A binder for this DUF5666 domain-containing protein from a Verrucomicrobiota bacterium has to grip a mixed surface of strands and loops, where small apolar side chains lie among charges and exposed backbone. The chemical problem is to cover the greasy parts without leaving polar groups short of partners.

Target sequence: MTTRALIFASAFCLTTLAFAQPTTNSPDPAAGAEMTGTIKEYTAGSALVLETLAPSEPVQFKLSKNVTYADKDGKTIEAAGLTMNQKVRVHYTKVGGDNVADKVTLIGN

The starting design was a 66-residue minibinder with two helices: SNEEREELEEEIRILEEDLRKNQRALQRAQAAAAQGPSAEVLEFIAMYQRNIRNFQAGILRRRLQQ

Structure prediction before any mutation:
């Protein structure tokens, strides 16, 4: 005589809380990194190439549509204010392996 | 889903490569500082250290989502 006992109550009721990512005023590391260097190539609205201390290879950035530019005092400037051989600090994110710059700040002559 | 897991793994690989680049850059900047520190070299060191912390946190966060 085979006895079958079917005792599996429904799963534990889970609350359906829609979380945005939990946490934190902590920056999203994939959303933010910095690079300081000297402008080696610049195409307004498109691309920026920096030469850095190390590695010696140039680093290429794509410019975000919403990229902003600032002078060393923090005042907003236009894209035309960038020229070759200026020292800048670039804030960028990684998007599919690309460096996408969203802010470029002049930091030196 | 498998697609979401694969995206997280790819993001982790990208972040790990940039982490390694920043670790090597930090090592070179620290060697330069040992030969003669300057405000510029110390600023590069601080930048690479911030980037490393950010990439490490991003990698950890993604691993915890798996």

All structures and binding changes described here came from computation, and none was observed in an experiment. Every swap was made in the binder, and each mutant was compared with the template, meaning the best design up to that point.

## Mutant 1: D18E

D18, on the binder's first helix, lay against target K94 and formed a salt bridge with it. Lengthening it to glutamate was predicted to be harmless. E18 kept both the packing and the bridge, suggesting that the flexible lysine could accommodate either acid. With nothing gained, the template stayed as it was.

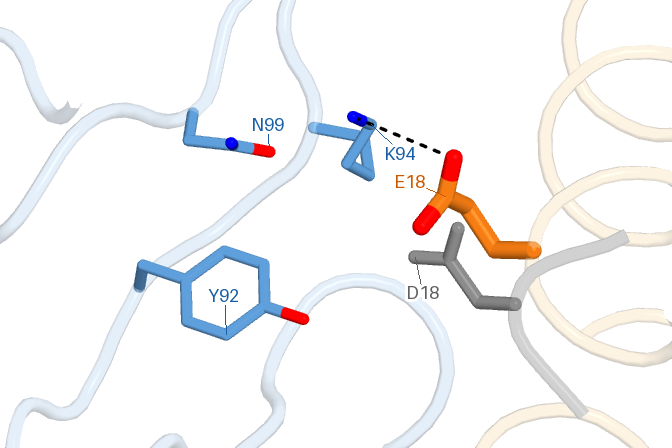
D18E beside target Y92, K94 and N99, with the old side chain gray, the new one orange and target residues blue. In every panel, a dashed line is a polar contact in that particular model; the text follows the consensus of the predictions, so the two can differ.

## Mutant 2: L15D+D18E+Q35R

On the first helix, L15 rested on target A30, D18 paired with target K94, and Q35 had no lasting contact. Together the swaps were predicted to weaken binding. No reliable pose emerged. Since D18E alone had been tolerated, suspicion fell on the other two.

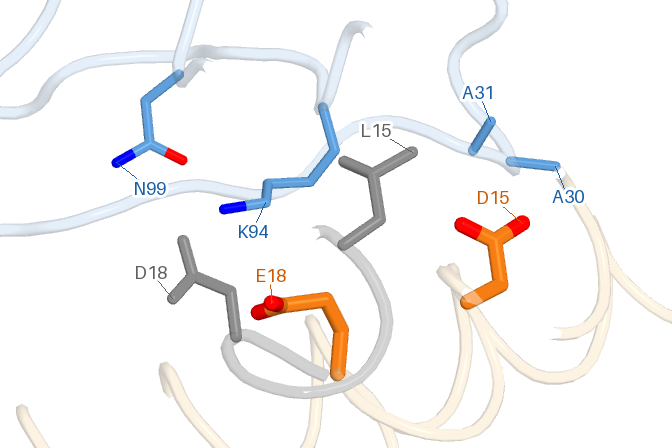
L15D and D18E near target A30, A31, K94 and N99.

## Mutant 3: L15D

This time only the leucine touching target A30 was replaced. The predicted effect was negative, and the binder's placement was again uncertain. L15D was therefore enough to do damage, perhaps because a carboxylate is costly to shield from water at an apolar edge of the interface.

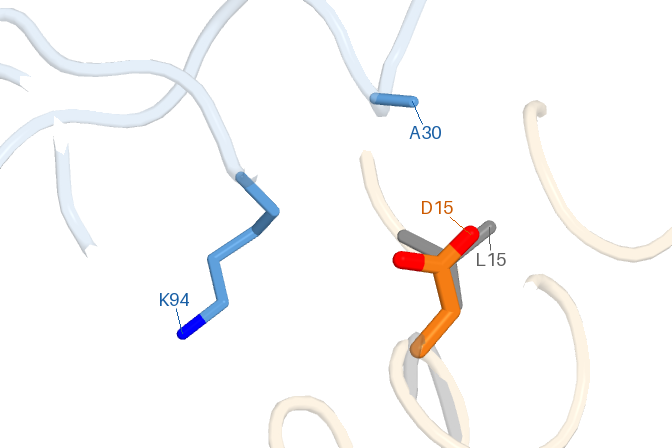
L15D, overlaid on the template's pose, near target A30 and K94.

## Mutant 4: N54Q+R61A+Q66A

On the second helix, N54 touched target P29 and hydrogen-bonded to the backbone of target G32, while R61 formed a salt bridge with target D28. Terminal Q66 had no steady partner. The combination was predicted to impair binding and yielded no dependable pose. A longer amide might have overshot the backbone, and alanine could not keep the bridge, but neither explanation was tested alone.

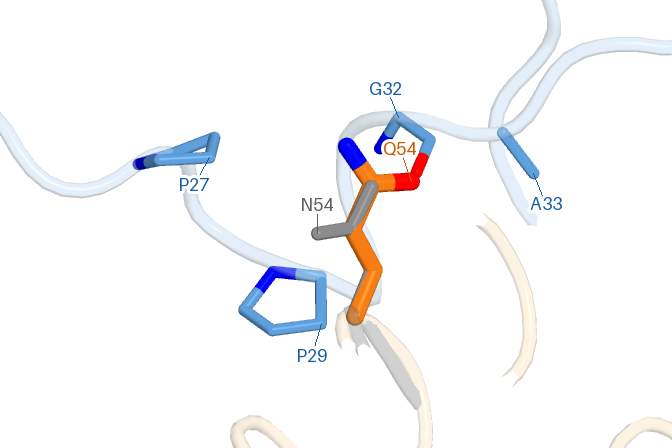
N54Q, overlaid on the template's pose, near target P27, P29, G32 and A33.

## Mutant 5: V41L+F55Y+R61Q

Of these second-helix residues, V41 made no regular contact, F55 sat on target A33, and R61 paired with target D28. The modelled interface deteriorated, leaving the binding geometry unresolved. The added hydroxyl or the lost charge could have been responsible, though the three swaps could not be separated.

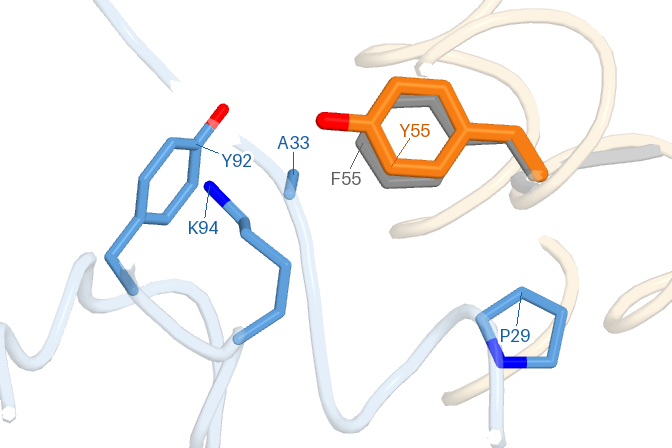
F55Y, overlaid on the template's pose, near target P29, A33, Y92 and K94.

## Mutant 6: E7R+A25S+A32M

E7 and A32 had no stable contact with the target, and A25 only grazed target A54. These first-helix swaps were predicted to strengthen binding, and all three entered the template. M32 reached target L53, whereas R7 and S25 had no steady partners and binder L15 left target A30. Methionine covering an exposed leucine was a plausible source of the gain, but no mutant isolated it.

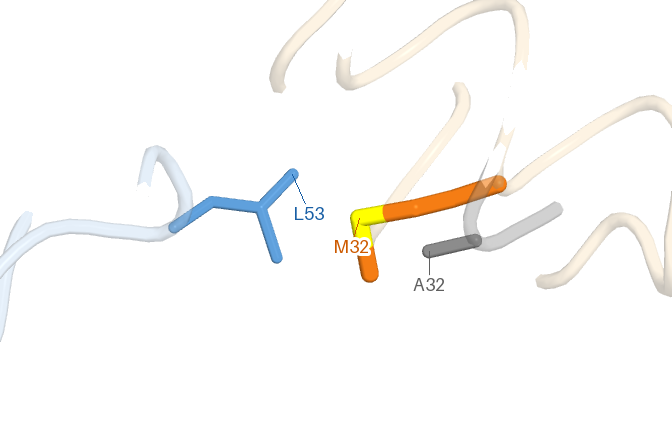
A32M beside target L53.

## Mutant 7: M47W+R50Y+R61Y

Binder M47 lay across target E34, M35 and T36, R50 formed a salt bridge with target E34, and R61 now just brushed target D28 and P29. The three aromatics were predicted to be very harmful. No convincing pose was found. Rigid rings may have fitted this strand poorly, and tyrosine could not replace the charge facing E34, but the blame could not be assigned.

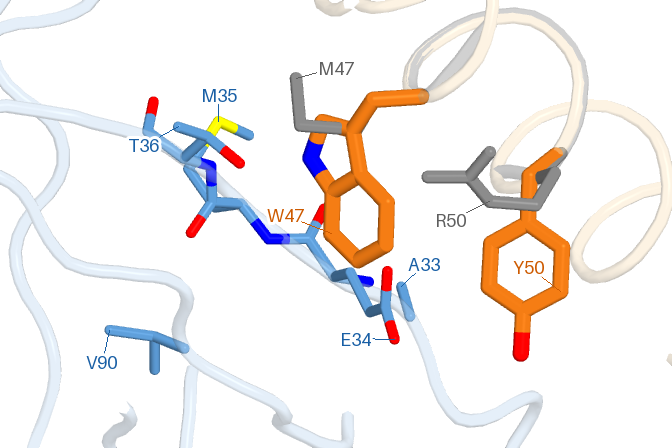
M47W and R50Y, overlaid on the template's pose, near target A33, E34, M35, T36 and V90.

## Mutant 8: F44Y

F44, on the second helix, leaned on target T36 and L53. Adding a hydroxyl was predicted to improve binding, and Y44 was carried forward. The ring retained those contacts, added target T52 and hydrogen-bonded to the backbone of T36. It apparently gained a polar anchor without giving up apolar coverage.

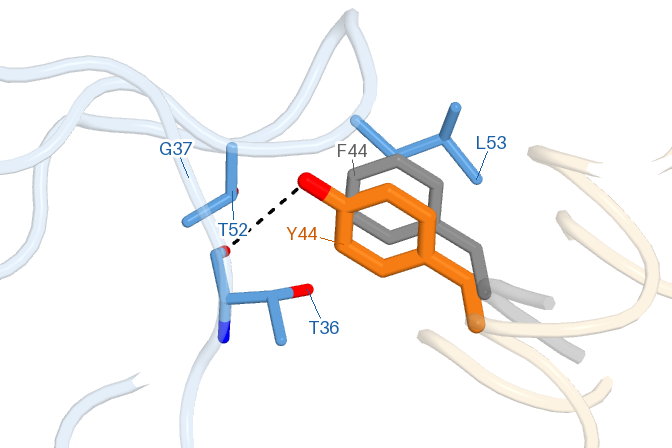
F44Y among target T36, G37, T52 and L53.

## Mutant 9: D18N

The binder aspartate paired with target K94 became an amide of similar size. The predicted effect was strongly negative, and the model could not settle on a pose. Because glutamate had been tolerated, charge seemed to matter more here than exact shape.

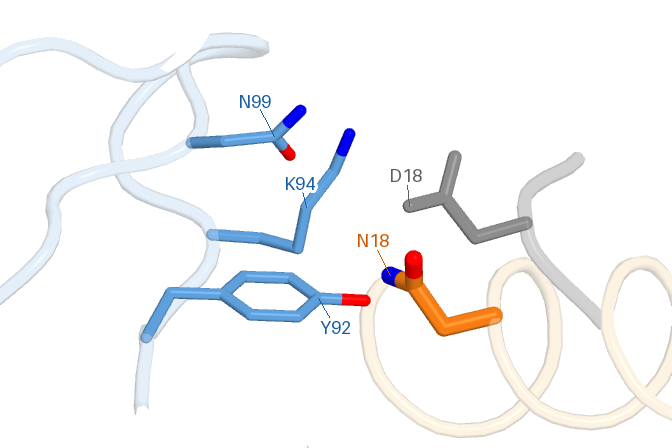
D18N near target Y92, K94 and N99.

## Mutant 10: Y44T

Y44 covered target T36, T52 and L53 and bonded to the T36 backbone. With threonine there, the modelled interface deteriorated. The pose shifted, and T44 held no steady contact. Although it still offered a hydroxyl, this short side chain probably could not reach the patch.

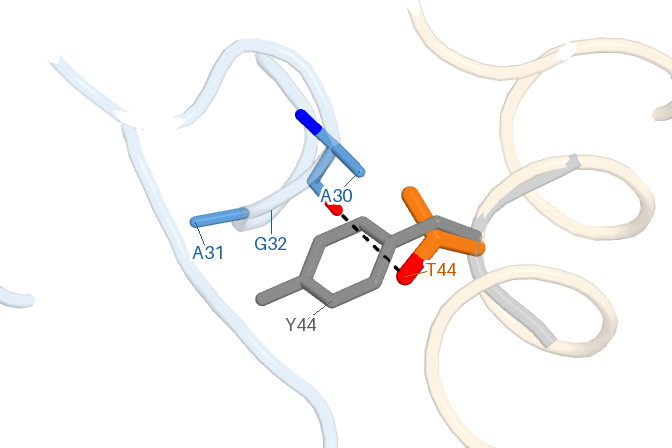
Y44T near target A30, A31 and G32, with the old binder overlaid on the new pose.

## Mutant 11: F55E

The binder ring resting on target A33 gave way to an acid, a swap predicted to weaken binding. E55 merely skimmed target P29. Binder M47 and Y48 picked up contacts with target T52, but D18 lost its packing on target K94, M47 its packing on target E34, and Y44 its backbone bond. Removing the apolar ring seemed to disturb the fit well beyond its own position.

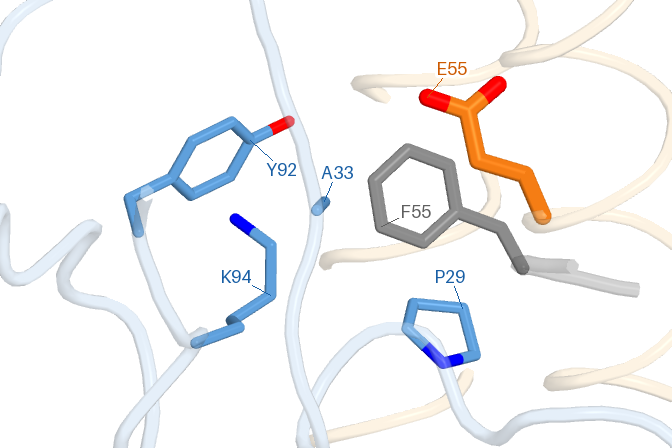
F55E near target P29, A33, Y92 and K94.

## Mutant 12: I14A

I14, a helical turn from D18, nestled against target K94, G96 and G97. Trimming it was predicted to impair binding severely. A14 kept no lasting contact, and a new hydrogen bond from binder R62 to the backbone of target P29 did not compensate. Glycines have no side chain to offer, so the binder probably had to supply the bulk at this loop.

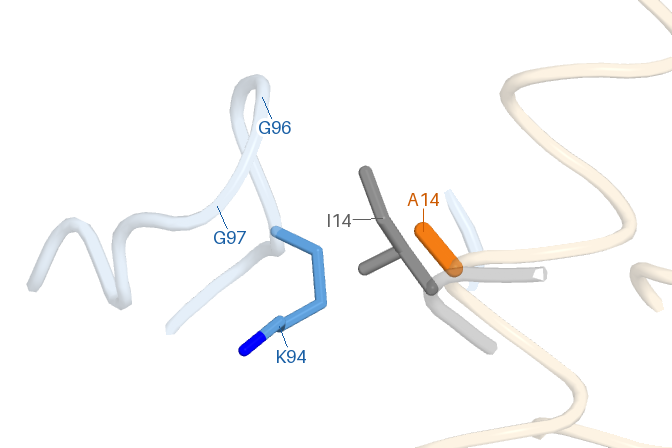
I14A facing target K94, G96 and G97.

## Mutant 13: F55Y

F55, which lay on target A33, received a hydroxyl, this time with no accompanying swaps. The modelled interface deteriorated sharply. Y55 hydrogen-bonded to target Y92, but the A33 contact disappeared and binder I14 came off target K94. Satisfying the hydroxyl may have pulled the ring out of place. Like F55E, this suggested a preference for a wholly apolar side chain.

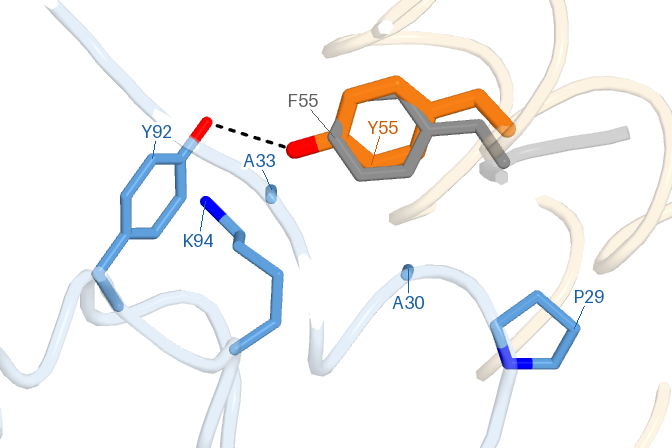
F55Y among target P29, A30, A33, Y92 and K94.

## Mutant 14: D18R

Arginine reversed the charge of the binder residue that bridged to target K94. This was predicted to be highly harmful, and no trustworthy pose remained. The likely cause was loss of the bridge, perhaps compounded by repulsion between neighbouring positive groups.

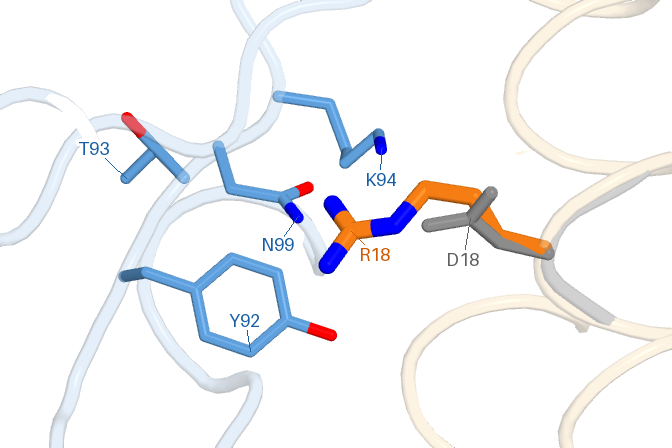
D18R, overlaid on the template's pose, near target Y92, T93, K94 and N99.

## Mutant 15: D18H

Histidine took the place of the same aspartate opposite target K94. Binding was predicted to weaken greatly, with the binder's position left undefined. A mostly neutral ring can form hydrogen bonds, but, like asparagine, it presumably could not substitute for a negative charge.

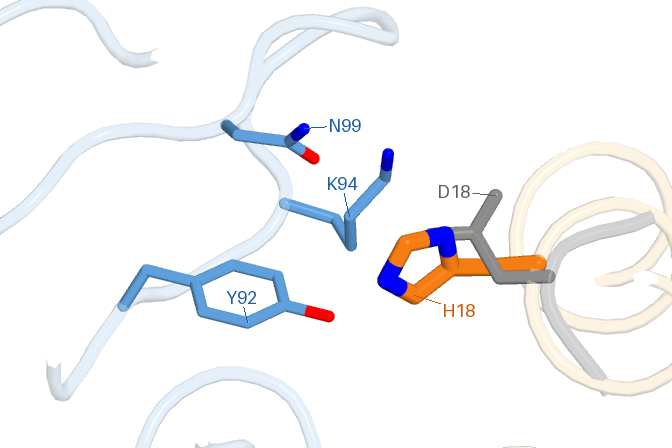
D18H, overlaid on the template's pose, near target Y92, K94 and N99.

## Mutant 16: N51K

N51, midway along the second helix, touched target A33 and hydrogen-bonded to the backbone of target E34. Lysine had a large negative predicted effect and gave no credible pose. A compact amide suits the edge of a strand, whereas a long, charged side chain probably could not reproduce that close fit, even with an acidic residue nearby.

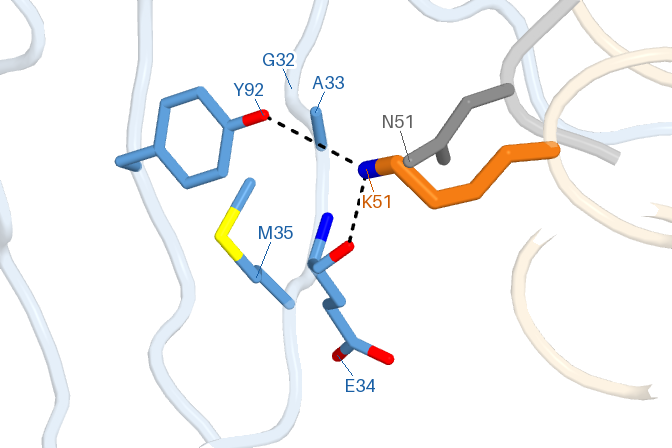
N51K near target G32, A33, E34, M35 and Y92.

## Mutant 17: Y48F

Y48, on the second helix, made only glancing contact with target L53 and S56. Removing its hydroxyl was predicted to strengthen binding substantially, and F48 joined the template. The ring settled on target A54, binder V41 reached target L53, and Y44 gained a hydrogen bond to the L53 backbone. Without a polar tip to satisfy, the ring may have let the helix sit more snugly against this loop.

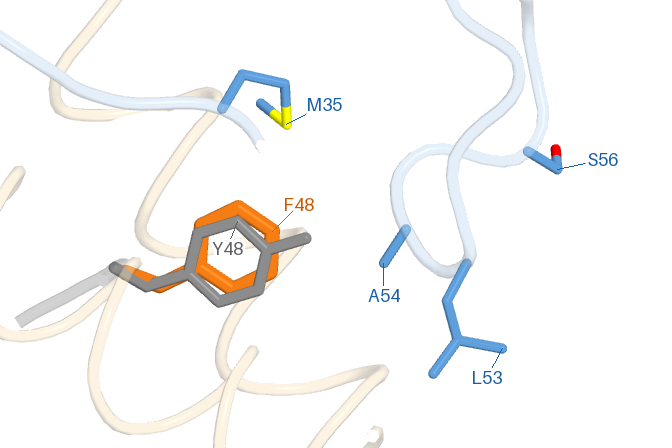
Y48F near target M35, L53, A54 and S56.

## Mutant 18: S25T

In the new template, binder S25 touched target A54. The extra methyl group was predicted to be harmful. T25 kept that contact, and binder F48 gained target M35. Binder Y44 moved toward A54, bonding to its backbone while losing target T52 and the T36 backbone bond, and V41 left target L53. The branched side chain may have nudged the loop into a poorer arrangement, though the contacts alone did not explain the net loss.

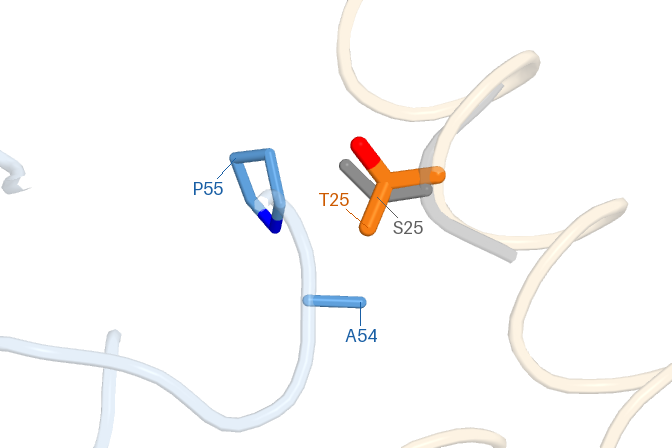
S25T beside target A54 and P55.

## Mutant 19: Y44L

Y44 now spanned target T36, T52 and L53, with hydrogen bonds to the T36 and L53 backbones. Leucine was predicted to leave binding essentially unchanged, so the template kept tyrosine. L44 touched only L53, while binder F48 gained target M35 and V41 lost L53. The hydrogen bonds thus appeared dispensable, at least with F48 present. Sufficient apolar reach would explain why leucine served where threonine had not.

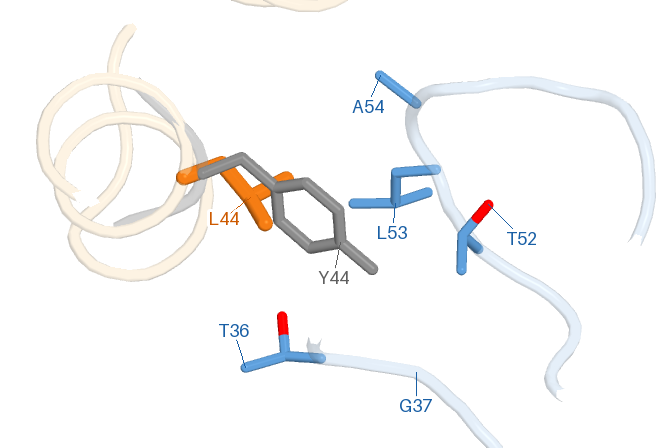
Y44L near target T36, G37, T52, L53 and A54.

## The resulting design

The best design was mutant 17, which carried E7R+A25S+A32M+F44Y+Y48F. It had a confidently modelled interface and was predicted to bind far better than the starting design.

Final sequence: SNEERERLEEEIRILEEDLRKNQRSLQRAQAMAAQGPSAEVLEYIAMFQRNIRNFQAGILRRRLQQ

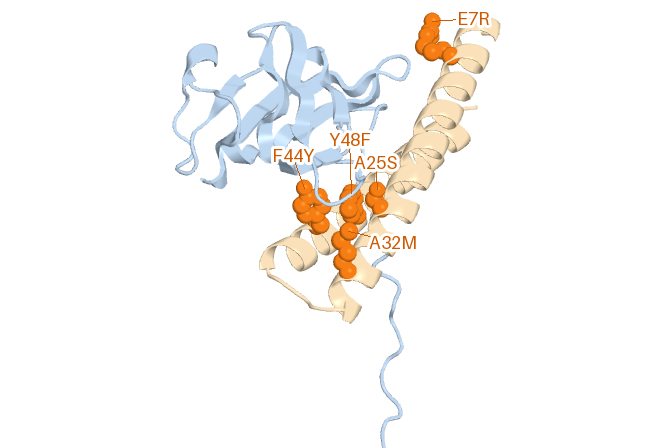
The final complex, with the target pale blue, the binder pale orange and side chains that differ from the start shown as orange spheres.

## What the target wanted

Around target K94 and its glycine loop, the predictions favored a bulky apolar residue at binder position 14 and an acid at 18, either aspartate or glutamate. Leucine at 15, which also ended up against K94, was preferred to aspartate.

Along target G32 to T36, they favored the asparagine at binder position 51 and phenylalanine at 55. Binder M47, R50 and N54 also contacted this stretch, but were changed only in combinations, so their individual importance remained uncertain. The salt bridge from binder E40 to target K87 was never tested.

At target L53 and A54, the predictions favored apolar coverage: phenylalanine at binder position 48 and tyrosine or leucine at 44, with V41 and M32 alongside and serine in preference to threonine at 25.

They argued against shortening positions 14 or 44 to small residues, removing the negative charge at 18, and putting lysine at 51 or an acid at 15 or 55. A ring hydroxyl was predicted to help at 44 but to hurt at 48 and 55, so each aromatic position needed its own judgment.